Side-chain changes in a minibinder against a Streptomyces fibronectin type-III domain-containing protein

The starting design is a 64-residue minibinder that sits with its third strand along a strand of the target and its N-terminal loop across the neighbouring surface. The target is a fibronectin type-III domain-containing protein from Streptomyces, possibly a single domain of it. All structures and effects on binding described here are a prediction model's estimates, presumably reasonable but not measured.

Target sequence: MGSGVRTLRIAAVSAGLALTLGATAAPATAHTQRSTATTPARTAAAPAPTGLAYTYDAAGQTVTVTWNPQDPADTLTRNYRPGLCGPTPQDPCFIAPHVILGTSYSFKKAPGTAPAYIKIYAETATHTLTGSQTLTVTV

Starting design: MLLFDAFDPEIIEASKETWEKGAKEAKFRMENEKGEYKWYLFRLVPHRDFDGNPIVLFELIKEL

Binder P54, V56 and F58 pair with target C93 and I95 through backbone hydrogen bonds, while binder F4, I11 and F58 gather around target F94. F4 also lies against target A96, P97 and H98, and the backbones of binder L2 and F4 bond to target H98 and K108 respectively. Binder E31 forms a salt bridge with that lysine, and the backbone of binder F50 bonds to target L129. Each trial alters the template, the highest-ranked design so far, which is initially this one.

Trial 1, D49R/E59I, ranks far lower than the template. Binder D49 originally rests against target Y121, and binder E59 has no lasting partner on the target. The variant cannot be placed with confidence, so there are no new contacts to explain the result or to separate the charge reversal from the loss of the second acid.

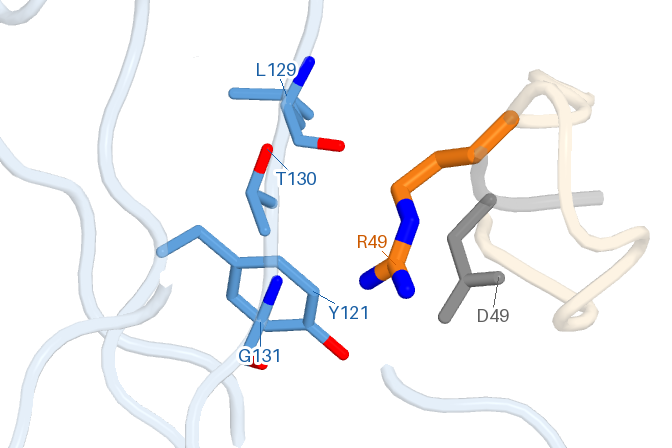
Binder D49R is shown near target Y121, L129 and T130, with the old side chain in gray, the new one in orange and target residues in blue. The close-ups each come from a single predicted structure, whose polar contacts are dashed; only those that persist from model to model count as bonds in the text.

With Y37T/F50I, trial 2 ranks about level with the template, which is retained. Binder position 37 makes no steady contact in either form. Binder I50 keeps the phenylalanine's contacts with target A45 and T128 and the backbone bond to L129, and also packs against L129 and T130. An aromatic ring thus appears dispensable here when another hydrophobic group replaces it.

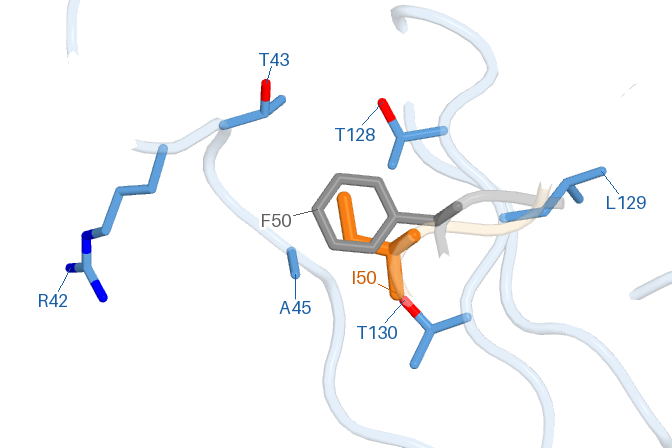
Binder F50I is shown with target A45, T128, L129 and T130.

Trial 3 introduces A6P/F7L and is expected to give a stronger binder. Binder P6 touches target L84 as well as F107, which the alanine already reached, and binder L7 takes over the contact with target A114. As the pose shifts, binder F4 also reaches target L84, although binder K16 no longer packs against target D91, binder I55 leaves target Y121, and binder P54 loses its bond to target C93. Proline may stiffen the loop in a shape that suits this nonpolar patch, but neither change is tested alone. Both enter the template.

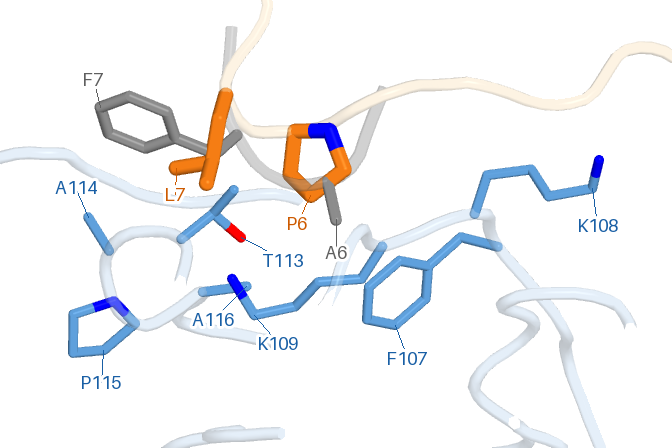
Binder A6P and F7L are shown with target F107, K108 and A114.

The single change L57I in trial 4 leaves the rank essentially unchanged and is not kept. The pose moves, but either binder side chain lies against target I95, suggesting that this contact accepts both aliphatic shapes.

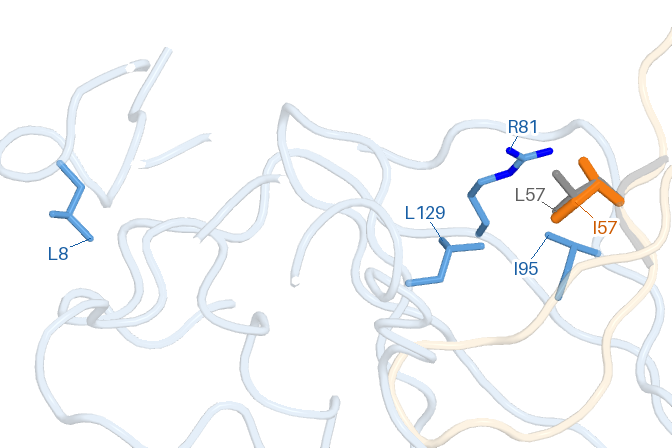
Binder L57I is shown with target R81, I95 and L129.

Trial 5 combines P6W/P54Y, and a much weaker binder is expected. Binder W6 retains target L84 and F107 and extends to K109 and A116, while binder Y54 stays on target P92. The wider contact does not account for the fall. Both changes replace a backbone-restraining proline with a bulky aromatic residue, so lost rigidity or crowding could be responsible.

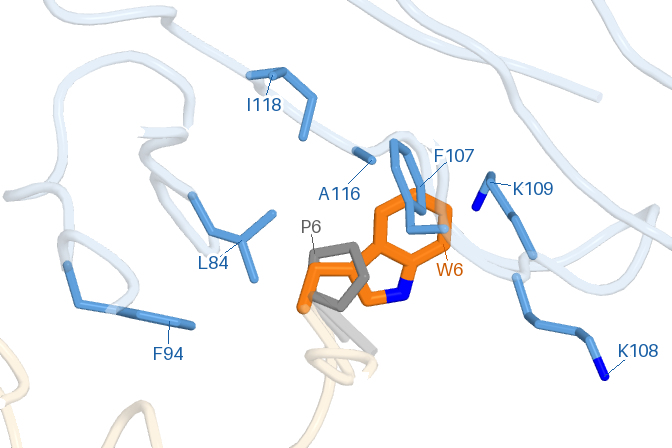
Binder P6W is shown with target L84, F107, K109 and A116.

In trial 6, G22W/F58W ranks far below the template. Binder position 22 has no steady target contact before or after, and binder W58 preserves both the packing against target F94 and the backbone bond to I95. The contacts leave the outcome unexplained. The larger ring may disturb the pose, or replacing a loop glycine may strain the binder's own fold.

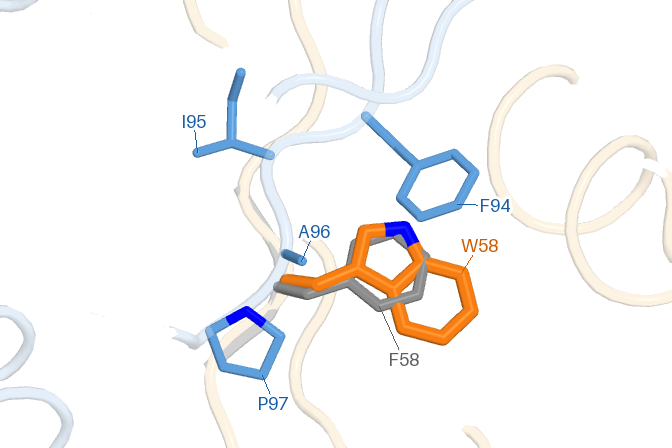
Binder F58W is shown beside target F94 to P97, with the old binder laid onto the new pose.

Trial 7 makes only I12A and ranks lower. Binder I12, in the helix, just grazes target G86 and P87, and alanine holds no steady contact. Binder I55 regains target Y121 in the shifted pose, evidently without compensating. The isoleucine may supply useful nonpolar bulk at the rim of the interface or help to seat the helix.

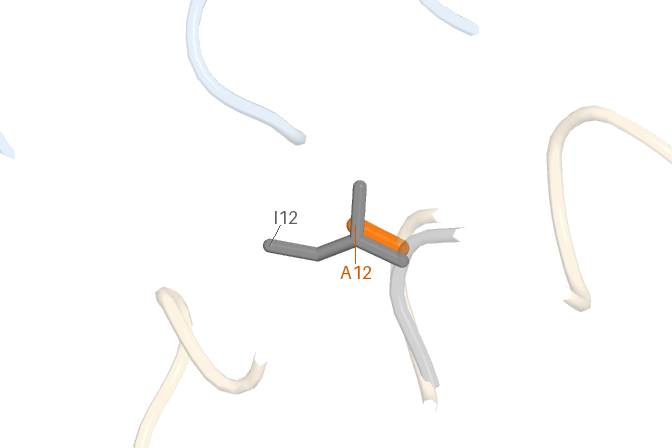
Binder I12A is shown with the old binder laid onto the new pose and no target residue near enough to draw.

The variant of trial 8, D5I/L57N, is expected to be a weaker binder. Whereas binder D5 only brushes target K108, I5 lies against target P82, L84, F94 and Y105 and makes a backbone hydrogen bond to Y105. Meanwhile binder F4 loses target L84 and F94, and binder M1 loses target H98. Binder N57 trades packing against target I95 for a hydrogen bond to target R81. The new isoleucine may compete with F4 for the same surface, and the polar asparagine may be a poor substitute for leucine; their effects cannot be separated.

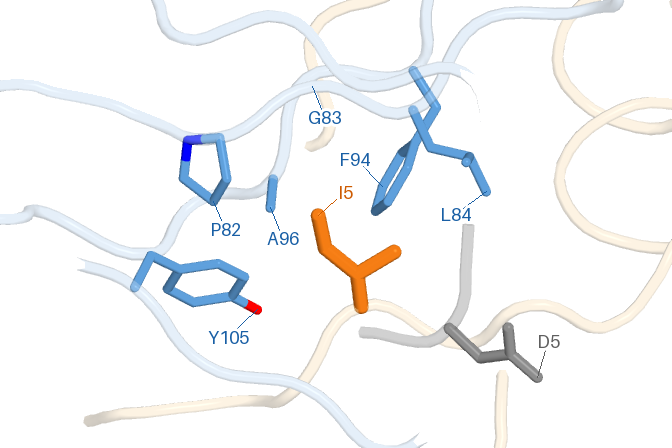
Binder D5I is shown with target P82, L84, F94 and Y105, the old binder being laid onto the new pose.

Trial 9, I11M/F50K, ranks below the template. Binder M11 remains against target F94. Binder K50 keeps target A45 and the backbone bond to L129 but exchanges T128 for T130. A charge may be unwelcome on this uncharged patch, although the more flexible methionine could also carry a cost.

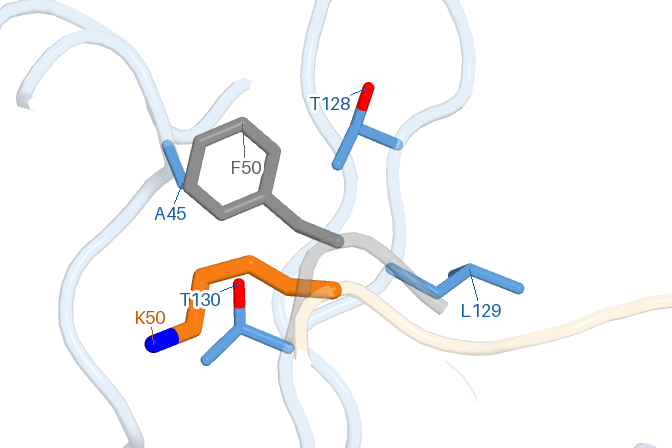
Binder F50K is shown with target A45 and T128 to T130, with the old binder overlaid on the new pose.

For H47K/F50E in trial 10, the expectation is a weaker binder. Binder position 47 has no steady contact either way. Binder E50 touches the same target residues as isoleucine did, A45 and T128 to T130, and keeps the backbone bond. Binder P54 and I55 recover their links to target C93 and Y121, while binder L60 leaves target P97. Since variants with either charge at position 50 fall and the isoleucine variant holds level, the cost of partly burying a charge is a plausible cause, though each carries a second change.

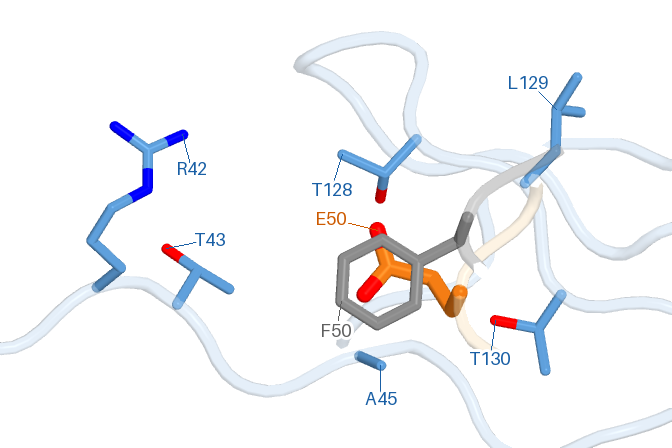
Binder F50E is shown with target R42, A45 and T128 to T130.

Trial 11 tests W19L, which ranks higher. In the template, binder W19 makes only glancing contact with target P92, whereas leucine settles against it as the pose adjusts. The smaller side chain probably fits better between the helix and the proline ring. W19L joins A6P/F7L in the template.

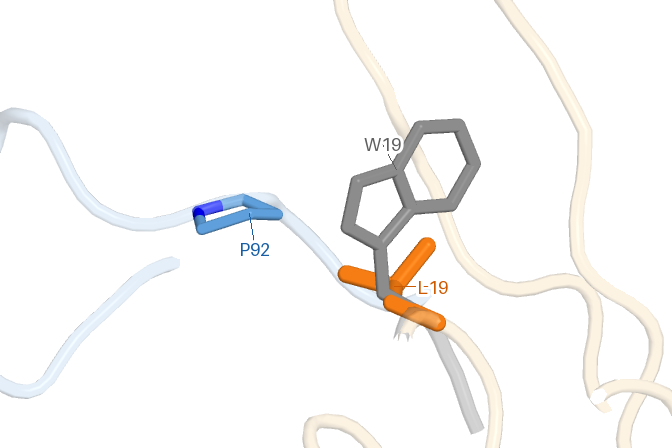
Binder W19L is shown with target P92.

Trial 12 pairs F4Y/F58R and ranks far lower. Binder Y4 abandons the whole phenylalanine site, comprising target L84, F94, A96, P97 and H98 and the backbone bond to K108, and touches target L8 instead. Binder R58 keeps its backbone bond to target I95 but no longer covers F94. Binder L2, P6 and L7 also lose contacts, despite gains at binder S15, I55 and V56. Added polarity around target F94 seems to dislodge the N-terminal loop, though neither change can be blamed alone.

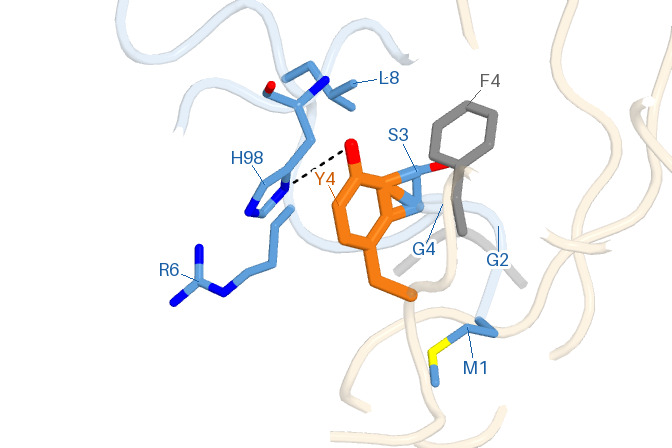
Binder F4Y is shown with target R6, L8 and H98, with the old binder laid onto the new pose.

M1N/F58Q, in trial 13, is expected to make a much weaker binder. Binder M1 lies against target H98 and Y105, but asparagine scarcely reaches H98. Binder Q58 retains target F94 and the bond to I95, and adds P97. Elsewhere binder L44 gains target F94 and binder L60 loses target P97, while target K108 loses both its backbone bond to binder F4 and its salt bridge to binder E31. Either amide may be an inadequate replacement for the hydrophobic group that helped hold the pose.

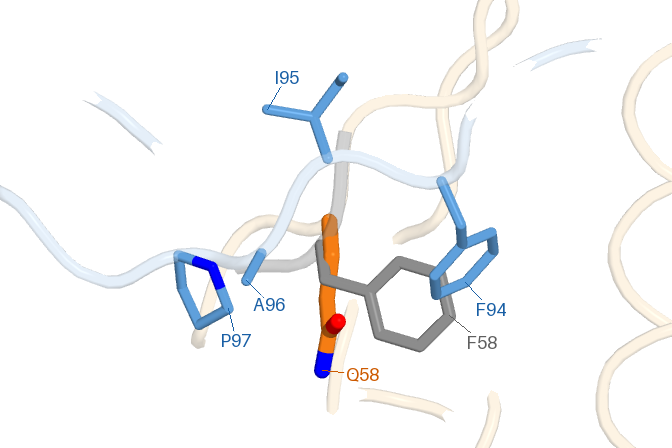
Binder F58Q is shown with target F94, I95, A96 and P97.

In trial 14, L2R alone ranks far below the template. The backbone bond from binder L2 to target H98 gives way to a marginal contact, and binder M1 takes up a bond to H98 instead. Binder F4 loses target H98 and its bond to K108, and binder I12 loses target P87, although binder F42 gains target P97. A side chain can evidently matter even where the contact runs through the backbone. Arginine may unsettle the loop by bringing positive charge close to target K108.

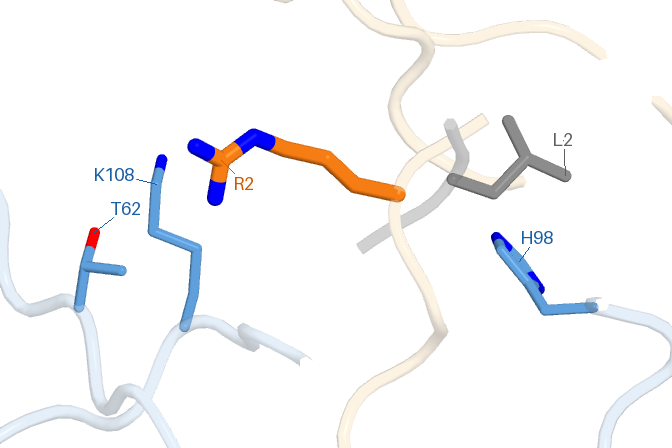
Binder L2R is shown with target T62, H98 and K108.

Trial 15 makes M30I, and the variant is expected to be a stronger binder. Neither residue at this position in the binder's first strand contacts the target steadily, but binder L3 now packs against target S106 and binder E31 against target K108. The effect is presumably indirect: β-branched isoleucine favors strand geometry and may steady the neighbouring E31. The change is carried into the template.

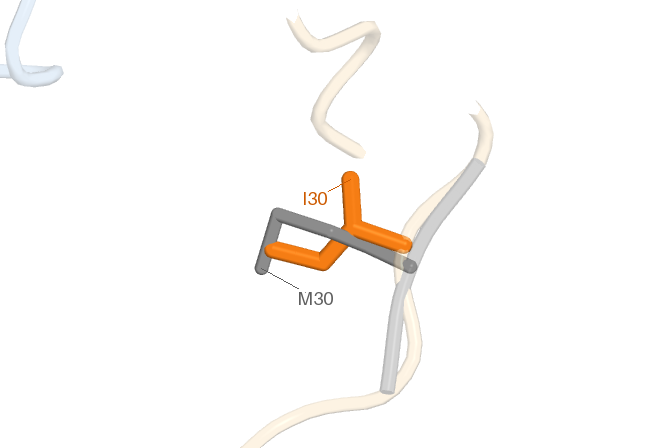
Binder M30I is shown with no target residue near enough to draw.

With F4S, trial 16 ranks lower and leaves the template as it is. Binder S4 merely grazes target K108, having lost the backbone bond and all the ring's packing against target L84, F94 and A96 to H98. The loop rearranges, with binder M1 and L2 finding new contacts, L2 losing its bond to target H98, and binder L3 leaving target S106 and K108. This isolated change suggests that the phenyl ring both fills the site and positions the loop.

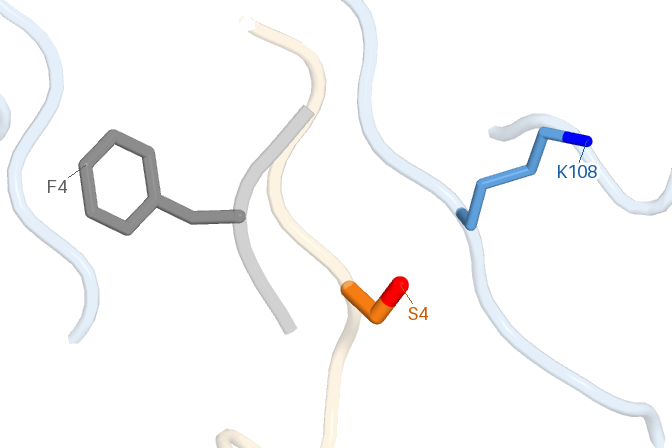
Binder F4S is shown with target K108, with the old binder laid onto the new pose.

The best design overall carries A6P/F7L/W19L/M30I. It ranks far higher than the starting design, and its interface is predicted with confidence.

Final design: MLLFDPLDPEIIEASKETLEKGAKEAKFRIENEKGEYKWYLFRLVPHRDFDGNPIVLFELIKEL

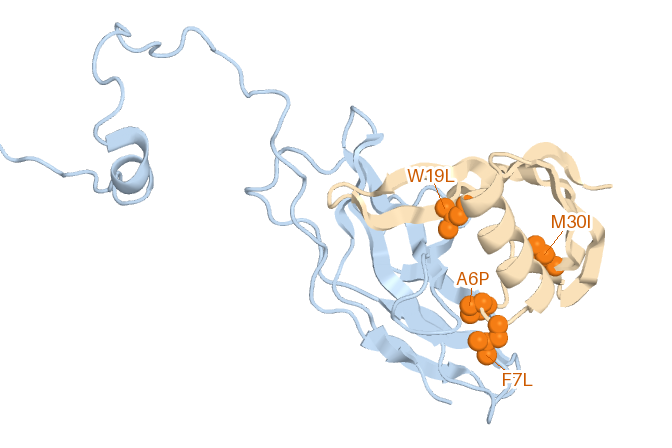
The final complex is shown with the target in pale blue, the binder in pale orange and the side chains that differ from the start as orange spheres.

Against this target, the predictions favor strand pairing from binder V56 and F58 to target C93 and I95, together with hydrophobic cover for target F94 from binder F4, I11, V56 and F58. Phenylalanine is preferred at binder position 4 and apparently at 58, although every replacement at 58 comes with a second change. The N-terminal loop does best with leucine at 2 and the proline and leucine pair at 6 and 7, with its backbone bonds to target H98 and K108 intact and binder E31 bridging to that lysine.

Around this core, the favored binder has isoleucine at 12, leucine rather than tryptophan at 19, and isoleucine behind the interface at 30. Either phenylalanine or isoleucine serves at 50, and either leucine or isoleucine at 57. The predictions disfavor arginine at 2 and small side chains at 4 and 12. On the less certain evidence of paired changes, they also disfavor charge at 50, polar residues at 1, 57 and 58, tryptophan at 22 or 58, large aromatics in place of the prolines at 6 and 54, and the combination D49R/E59I.